Researcher: The target is gamma interferon inducible lysosomal thiol reductase from Diversisporales, possibly just one domain of it. The site spans several helices and neighbouring strands, and the binder is a nanobody.

Target: MRREYYFFLACVFIVGYFLFPSNRLHPRKVLYDLNKPKVPVQLFVMSRCPDAVACESVFGEVLKQTNDITTITTNYVATLNDSAPYGASCKHEDIECIGNIQQLCFRYFYPDQATFFNFLLCLNRYIPKIGSRDWAMQCSKEMGVDYTPVDKCANSNHGRSLFIKSVGITNSYGVTKSCTIYIKGKLRCIKDDYWYDCPGGHEVNDFVRSIQDTYEGIE

Starting nanobody: QVQLVESGGGLVQPGGSLRLSCAASGIDISDYAVGWYRQAPGKQRELVARSFPDFGTMYADSVKGRFTISRDNDKSTVYLQMNSLKPEDTAVYYCNIWGYDDGTFLPFESWGQGTQVTVSS

Here is the predicted structure of the unmutated complex.
Amino acid sequence: MRREYYFFLACVFIVGYFLFPSNRLHPRKVLYDLNKPKVPVQLFVMSRCPDAVACESVFGEVLKQTNDITTITTNYVATLNDSAPYGASCKHEDIECIGNIQQLCFRYFYPDQATFFNFLLCLNRYIPKIGSRDWAMQCSKEMGVDYTPVDKCANSNHGRSLFIKSVGITNSYGVTKSCTIYIKGKLRCIKDDYWYDCPGGHEVNDFVRSIQDTYEGIE
Amino acid sequence: QVQLVESGGGLVQPGGSLRLSCAASGIDISDYAVGWYRQAPGKQRELVARSFPDFGTMYADSVKGRFTISRDNDKSTVYLQMNSLKPEDTAVYYCNIWGYDDGTFLPFESWGQGTQVTVSS
């Protein structure tokens, strides 16, 4: 009887050790190495898409933890159309095409990815204003930068060329859904009403882990 | 392989001038934005100046009228002429190239190792 009770107590202690591994109490550290390439992260989006807003909100938090080991960019989902005013038809009308071009032009002049991403998050606070000059100018002011060169770009053949090239890249990946997420050239997740095709999960920490594993060559 | 090598840093008195150079190899800079950033001890890296292929230049407010960025595409070289130097200009100065890869549209960025500028007070 005492052996069985003592054995039962020993199992409880062993299970306690297995249920609380020490590595769960310590955040994973990934050291930046200047000799390692950063992990490319591509968000395929439409500027006025609620699903793009949702995935950009998640990746705003992901970038806070991974800024030193990732290169994040947006590419735009639209239909190439030489007859359209911007060289493409946008799902949420021409004002979305203008919003896409504003975001590309902003990154062109202000390439710091944290600044760029905070500009996106500012725009996303009011989707119906995305593509307007006044809203983009206000969000640039919140970033502490001058909107004037961005506005000139967005109204130029250069801005249109950036947009058409970005749409061409989106098409070359076969991507049609805003928001589609690629990490190091592999499909990682889709947010189109629901999160799906998301092996490894779709929470902030799931994406952080995926990026860290890729950076360290684990996958 | 792209390499950026800065030169022309050093010690200078307040009110003095320096000219920084950045030699680029392995890349044609004519299609890229090129720039200078600086980082003082304990501070974040900040933009100083940028030159765009088809646009003009941008300057930080703190250097406008004192600093001039230029490029020589034929020599693959970027310059920063720094006049009327102040103690607050003391920093490591980094050359930067920025653009998009033509085939992937992924961001391309390259940095030099930096050159020290010290304005003695």

Modeller: The structures here are modelled, so every binding effect is a prediction rather than a measurement. Numbering is sequential along each chain, not by an antibody scheme.

The binder's CDR2 sets Phe52 and Phe55 against target Tyr108 and Phe109. In CDR3, Phe105 lies on the target's helical surface around Leu162 and Ile169, while binder Leu106 and Pro107 cover the strands.

Researcher: Is a mutant with R50I, F105L and L106Y worth synthesizing for tighter binding?

Modeller: No, it is predicted to bind far worse. Originally, binder Arg50 rests on target Pro111, Phe105 on the helices, and Leu106 on target Pro40 and Gln42. The mutant has no reliable placement, and the blame cannot be divided among the swaps.

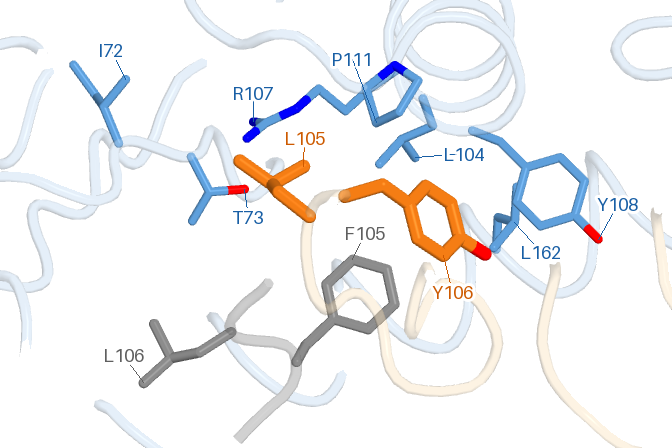
F105L and L106Y are overlaid on the earlier pose near target Thr73, Leu104 and Leu162, with old side chains gray, new ones orange and target residues blue. Each close-up shows one of several predicted models, with close polar atoms joined by dashes; a bond that most other predictions lack is treated as absent in the text.

Researcher: Do W98F, D102G and P107V tighten or loosen the modelled complex?

Modeller: They loosen it, and the pose shifts. Binder Phe98 keeps target Pro111 but loses the tryptophan's contact with target Arg107. Binder Val107 gives up proline's packing on target Thr71 and Thr73, while position 102 stays marginal. Binder Phe55 and Phe105 also shed contacts, so lost packing probably outweighs a new backbone hydrogen bond from binder Thr104.

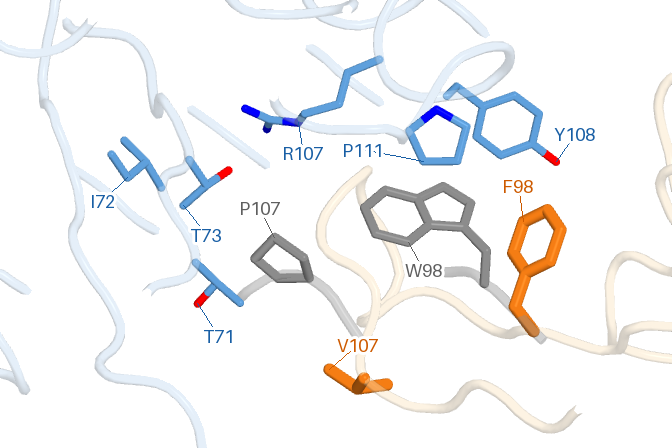
W98F and P107V are shown with target Thr71, Thr73, Arg107 and Pro111.

Researcher: Y100R, D102Y and G103P would impair recognition of the target. True?

Modeller: True, predicted recognition is much poorer. The original residues only graze the target, yet the mutant finds no dependable pose. Those contacts don't explain it, though replacing flexible glycine with proline might distort CDR3.

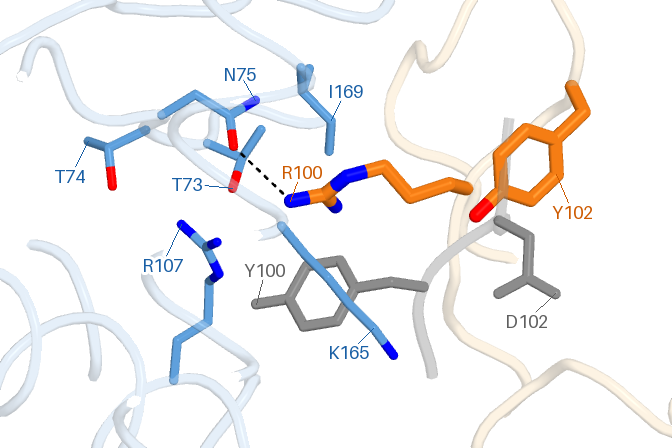
Y100R and D102Y appear beside target Thr73, Arg107 and Lys165.

Researcher: Is the combination F55M, W98D and Y100D worth making?

Modeller: No, expect far weaker binding. Binder Phe55 normally nestles among target Tyr108, Phe109, Lys152, Cys153 and His158, and binder Trp98 covers target Arg107 and Pro111. No convincing pose remains. Removing three aromatic rings while adding two charges plausibly costs too much nonpolar packing.

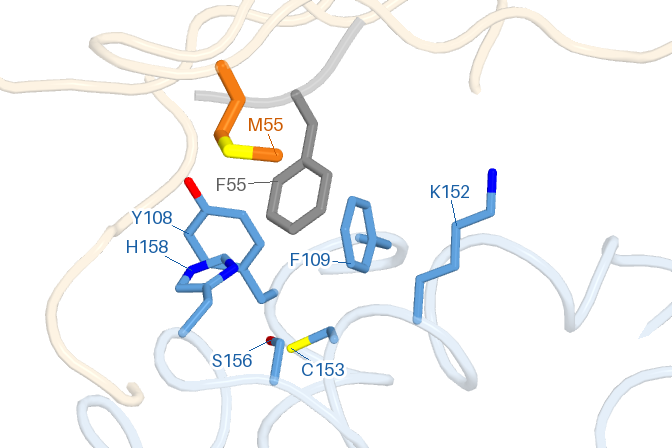
F55M is shown among target Tyr108, Phe109, Lys152 and His158.

Researcher: Do D54E, G103D and L106I make the complex tighter or looser?

Modeller: Tighter, in the model, so this mutant becomes the incumbent, the design that later swaps build on. Binder Asp54 has no stable contact, whereas the longer Glu54 lies against target His158 and hydrogen-bonds to it. Binder Ile106 keeps target Pro40 and Gln42, and position 103 stays peripheral. Binder Thr104 also gains backbone hydrogen bonds to target Gln42 and Asn75. Glutamate's reach may help, but no swap is isolated here.

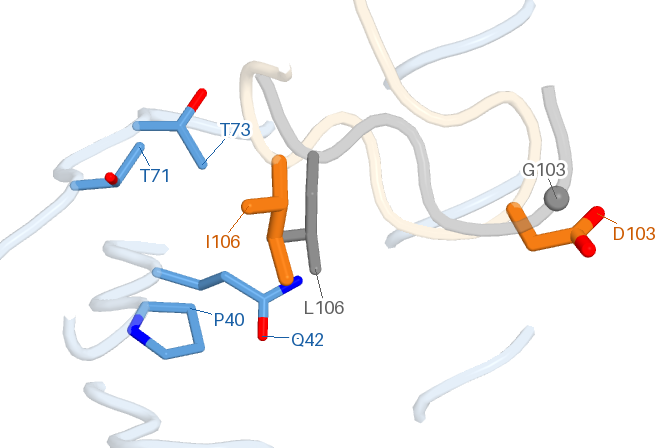
L106I and G103D are shown with target Pro40, Gln42, Thr71 and Thr73.

Researcher: F105Y would impair recognition. True?

Modeller: True, predicted binding weakens. The ring keeps target Asn75, Lys165, Ser166 and Ile169 but loses target Leu104 and Leu162, and binder Thr104 loses its bond to target Asn75. The added hydroxyl probably suits those leucines poorly.

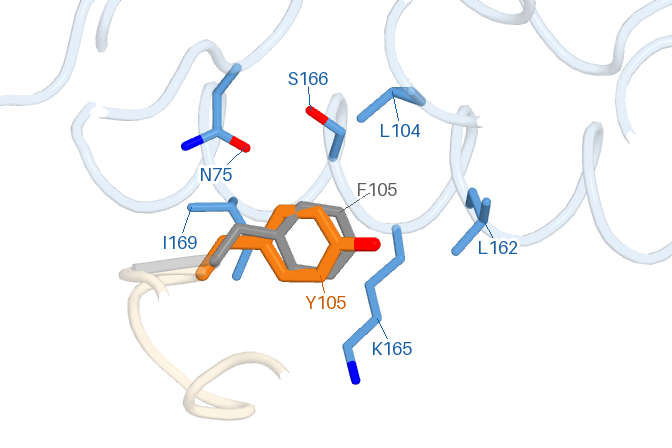
F105Y appears among target Leu104, Leu162, Lys165 and Ile169.

Researcher: Would T104I be worth synthesizing?

Modeller: No, its predicted binding is far worse. The backbone hydrogen bonds to target Gln42 and Asn75 vanish, and binder Ile106 leaves target Pro40, although binder Trp98 gains a hydrogen bond. A bulkier, nonpolar side chain may push the loop out of position.

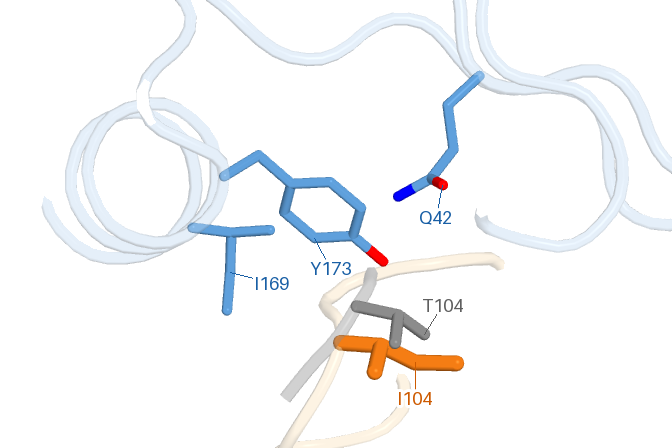
T104I is shown near target Gln42, Ile169 and Tyr173.

Researcher: Do M58L, F105T and I106W tighten or loosen the complex?

Modeller: They loosen the modelled complex greatly. In the incumbent, Met58 meets target Tyr110, Phe105 the helices and Ile106 a strand, but the mutant cannot be placed with confidence. Losing the ring at 105 or crowding 106 could each contribute.

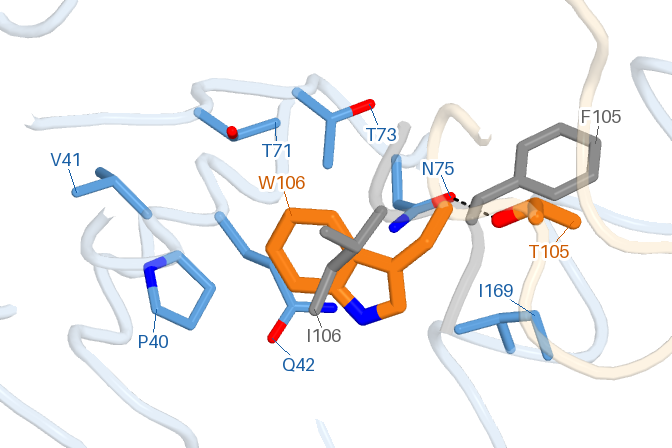
F105T and I106W appear with target Pro40, Gln42, Asn75 and Ile169.

Researcher: Is it true that D102V would impair recognition?

Modeller: Yes, severely, by the prediction. In the incumbent, Asp102 forms a salt bridge with target Lys165, which uncharged valine merely brushes. Binder Thr104 also loses its backbone bonds, though binder Trp98 gains a hydrogen bond. The charge pair may help hold this stretch of CDR3 in place.

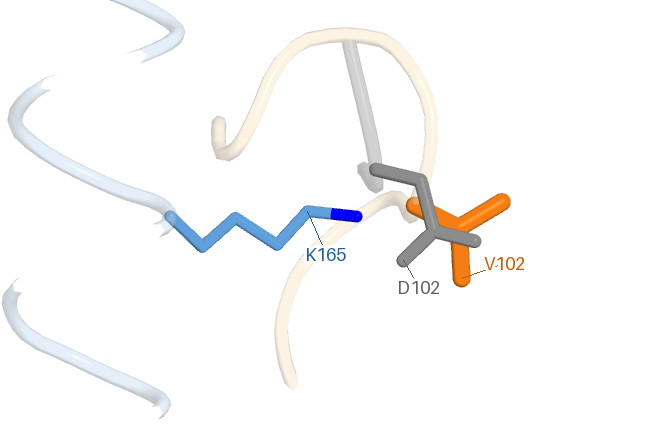
D102V is shown beside target Lys165.

Researcher: Is Y100N worth making if I want tighter binding?

Modeller: Probably not; predicted binding is about the same, and the incumbent stays. Tyrosine only skims target Thr73, Leu104, Arg107 and Tyr108, and asparagine skims just that arginine, so there seems little to lose in this design.

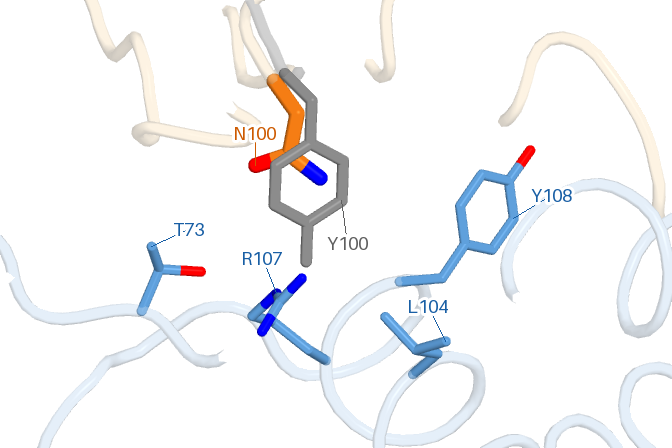
Y100N appears with target Thr73, Leu104, Arg107 and Tyr108.

Researcher: In the model, does R50S tighten or loosen the complex?

Modeller: It loosens the modelled complex. Arginine hydrogen-bonds to the backbone of target Phe109 and leans on target Pro111. Serine, presumably too short, makes no lasting contact, and new packing by binder Met58 and Pro107 apparently fails to compensate.

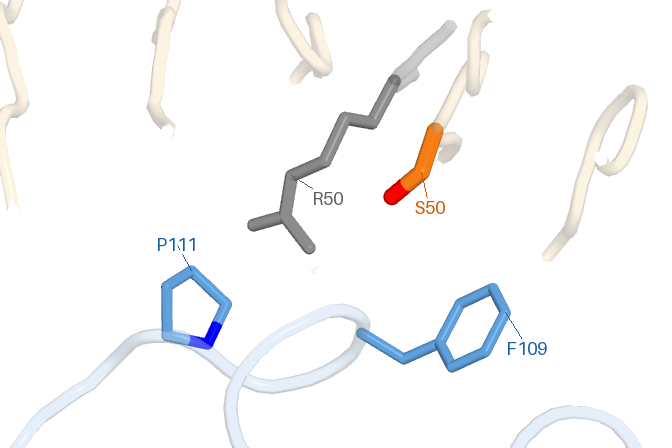
R50S is shown with target Phe109 and Pro111.

Researcher: M58Q would impair recognition. True?

Modeller: True, computed binding is weaker. Methionine sits against target Tyr110, whereas glutamine only grazes target Phe109, and binder Thr104 loses its bond to target Asn75. A polar amide is probably a poorer partner for this aromatic patch.

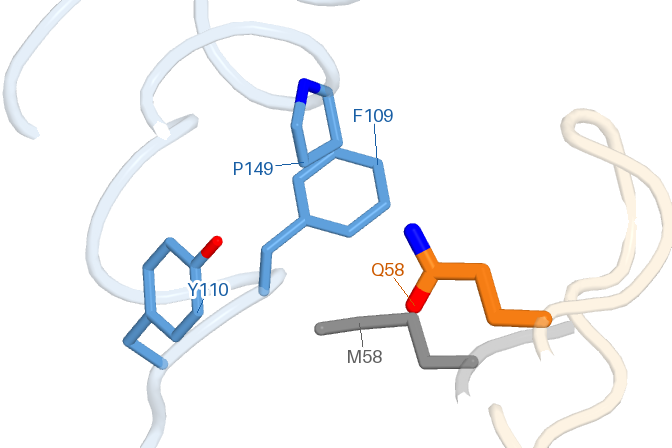
M58Q appears near target Phe109, Tyr110 and Pro149.

Researcher: Does T104S merit synthesis?

Modeller: Likely yes; it is predicted to bind better and becomes the incumbent. Serine keeps the backbone bonds to target Gln42 and Asn75, and binder Arg50 gains one to the backbone of target Tyr108. Dropping threonine's methyl may let the loop settle more easily, which fits the result with bulkier isoleucine.

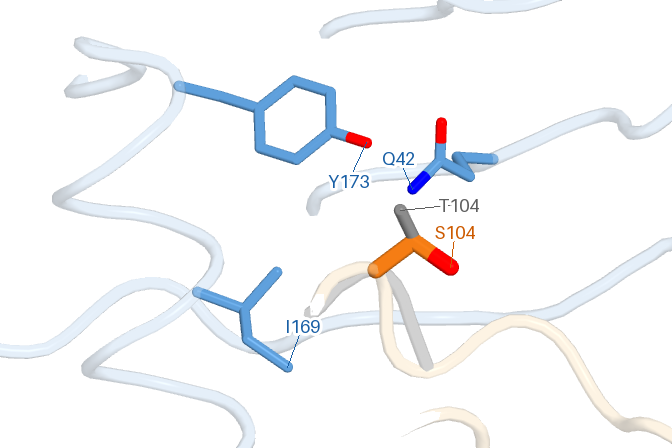
T104S is shown near target Gln42, Ile169 and Tyr173.

Researcher: Does P107F tighten or loosen the complex?

Modeller: It tightens the modelled complex and is carried forward. Proline rests on target Thr71 and Thr73. Phenylalanine spreads across target Thr73, Arg107 and Pro111 and adds a backbone hydrogen bond to that threonine. Both the larger ring and a backbone NH, which proline lacks, may contribute.

The surroundings adjust too. Binder Trp98 and Tyr100 bond to the backbones of target Tyr108 and Leu104 respectively, binder Met58 moves from target Tyr110 to Phe109, and binder Arg50 releases target Tyr108 and Pro111.

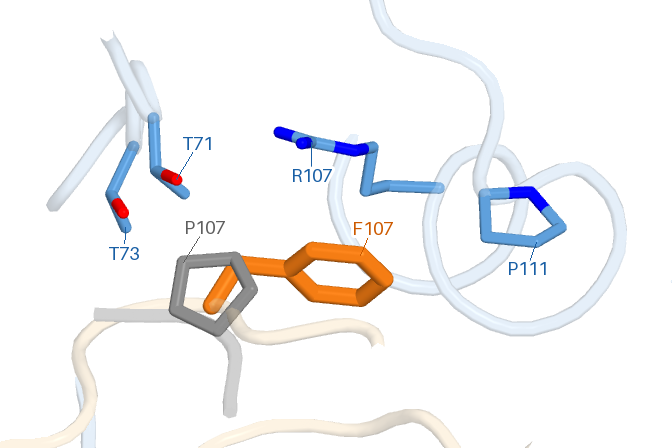
P107F appears with target Thr71, Thr73, Arg107 and Pro111.

Researcher: S104L would impair recognition. Is that so?

Modeller: Yes, the predicted loss is large. In this incumbent, Ser104 now only brushes target Gln42 and Ile169, and leucine's contacts are also faint, so they don't explain the drop. As with isoleucine, the loop may tolerate nonpolar bulk poorly here.

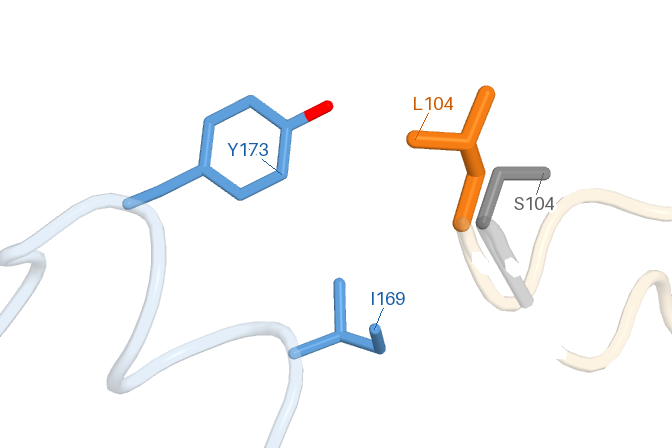
S104L is shown beside target Ile169 and Tyr173.

Researcher: Is a mutant with A33S, E54D and D103E worth synthesizing?

Modeller: No, it is expected to bind far worse. Binder Glu54 now hydrogen-bonds to target Tyr108 and lies against target His158, while aspartate offers only a hydrogen bond to the histidine. Positions 33 and 103 remain marginal. Binder Phe55, Met58 and Tyr100 lose contacts, though binder Phe105 gains a backbone bond. Shortening position 54 is a plausible cause, but the other swaps cannot be excluded.

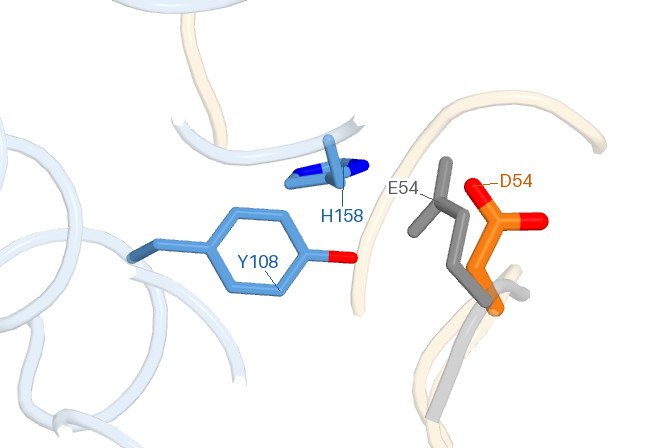
E54D appears with target Tyr108 and His158.

Researcher: Which design comes out best overall?

Modeller: The one carrying D54E, G103D, T104S, L106I and P107F. It is predicted to bind far better than the start, with a confidently modelled interface.

Final nanobody: QVQLVESGGGLVQPGGSLRLSCAASGIDISDYAVGWYRQAPGKQRELVARSFPEFGTMYADSVKGRFTISRDNDKSTVYLQMNSLKPEDTAVYYCNIWGYDDDSFIFFESWGQGTQVTVSS

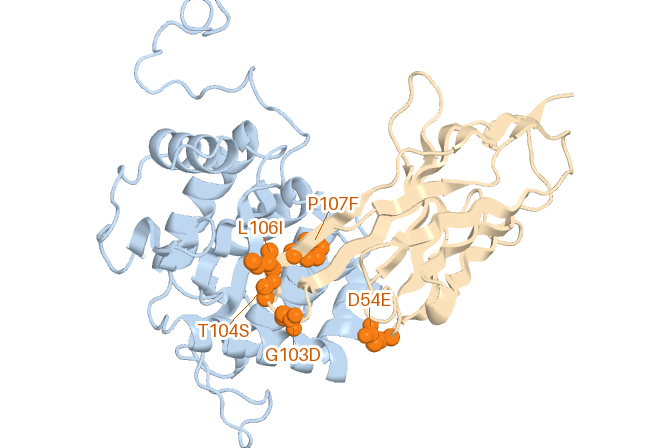
The whole final complex is shown with the target pale blue, the binder pale orange and side chains that differ from the start as orange spheres.

Researcher: What does this target want from a binder?

Modeller: The predictions favor aromatic packing from both CDR2 and CDR3. Binder Phe52 and Phe55 cover target Tyr108 and Phe109, binder Phe105 lies on the helix bearing target Leu162 and Ile169, and binder Trp98 and Phe107 meet target Pro111.

Around those rings, they favor a binder with long Arg50 to reach the target's backbone, nonpolar Met58 and small Ser104. They also favor acidic Asp102, although its salt bridge is not evident in the final model. Binder Glu54, Asp103 and Ile106 are supported only as a group.

They disfavor nonpolar bulk at binder position 104, a ring hydroxyl at 105, valine at 102, a short side chain at 50 and a polar amide at 58. Light contact does not make a position free to change: in the models, 100 tolerates asparagine, but 104 does not tolerate leucine.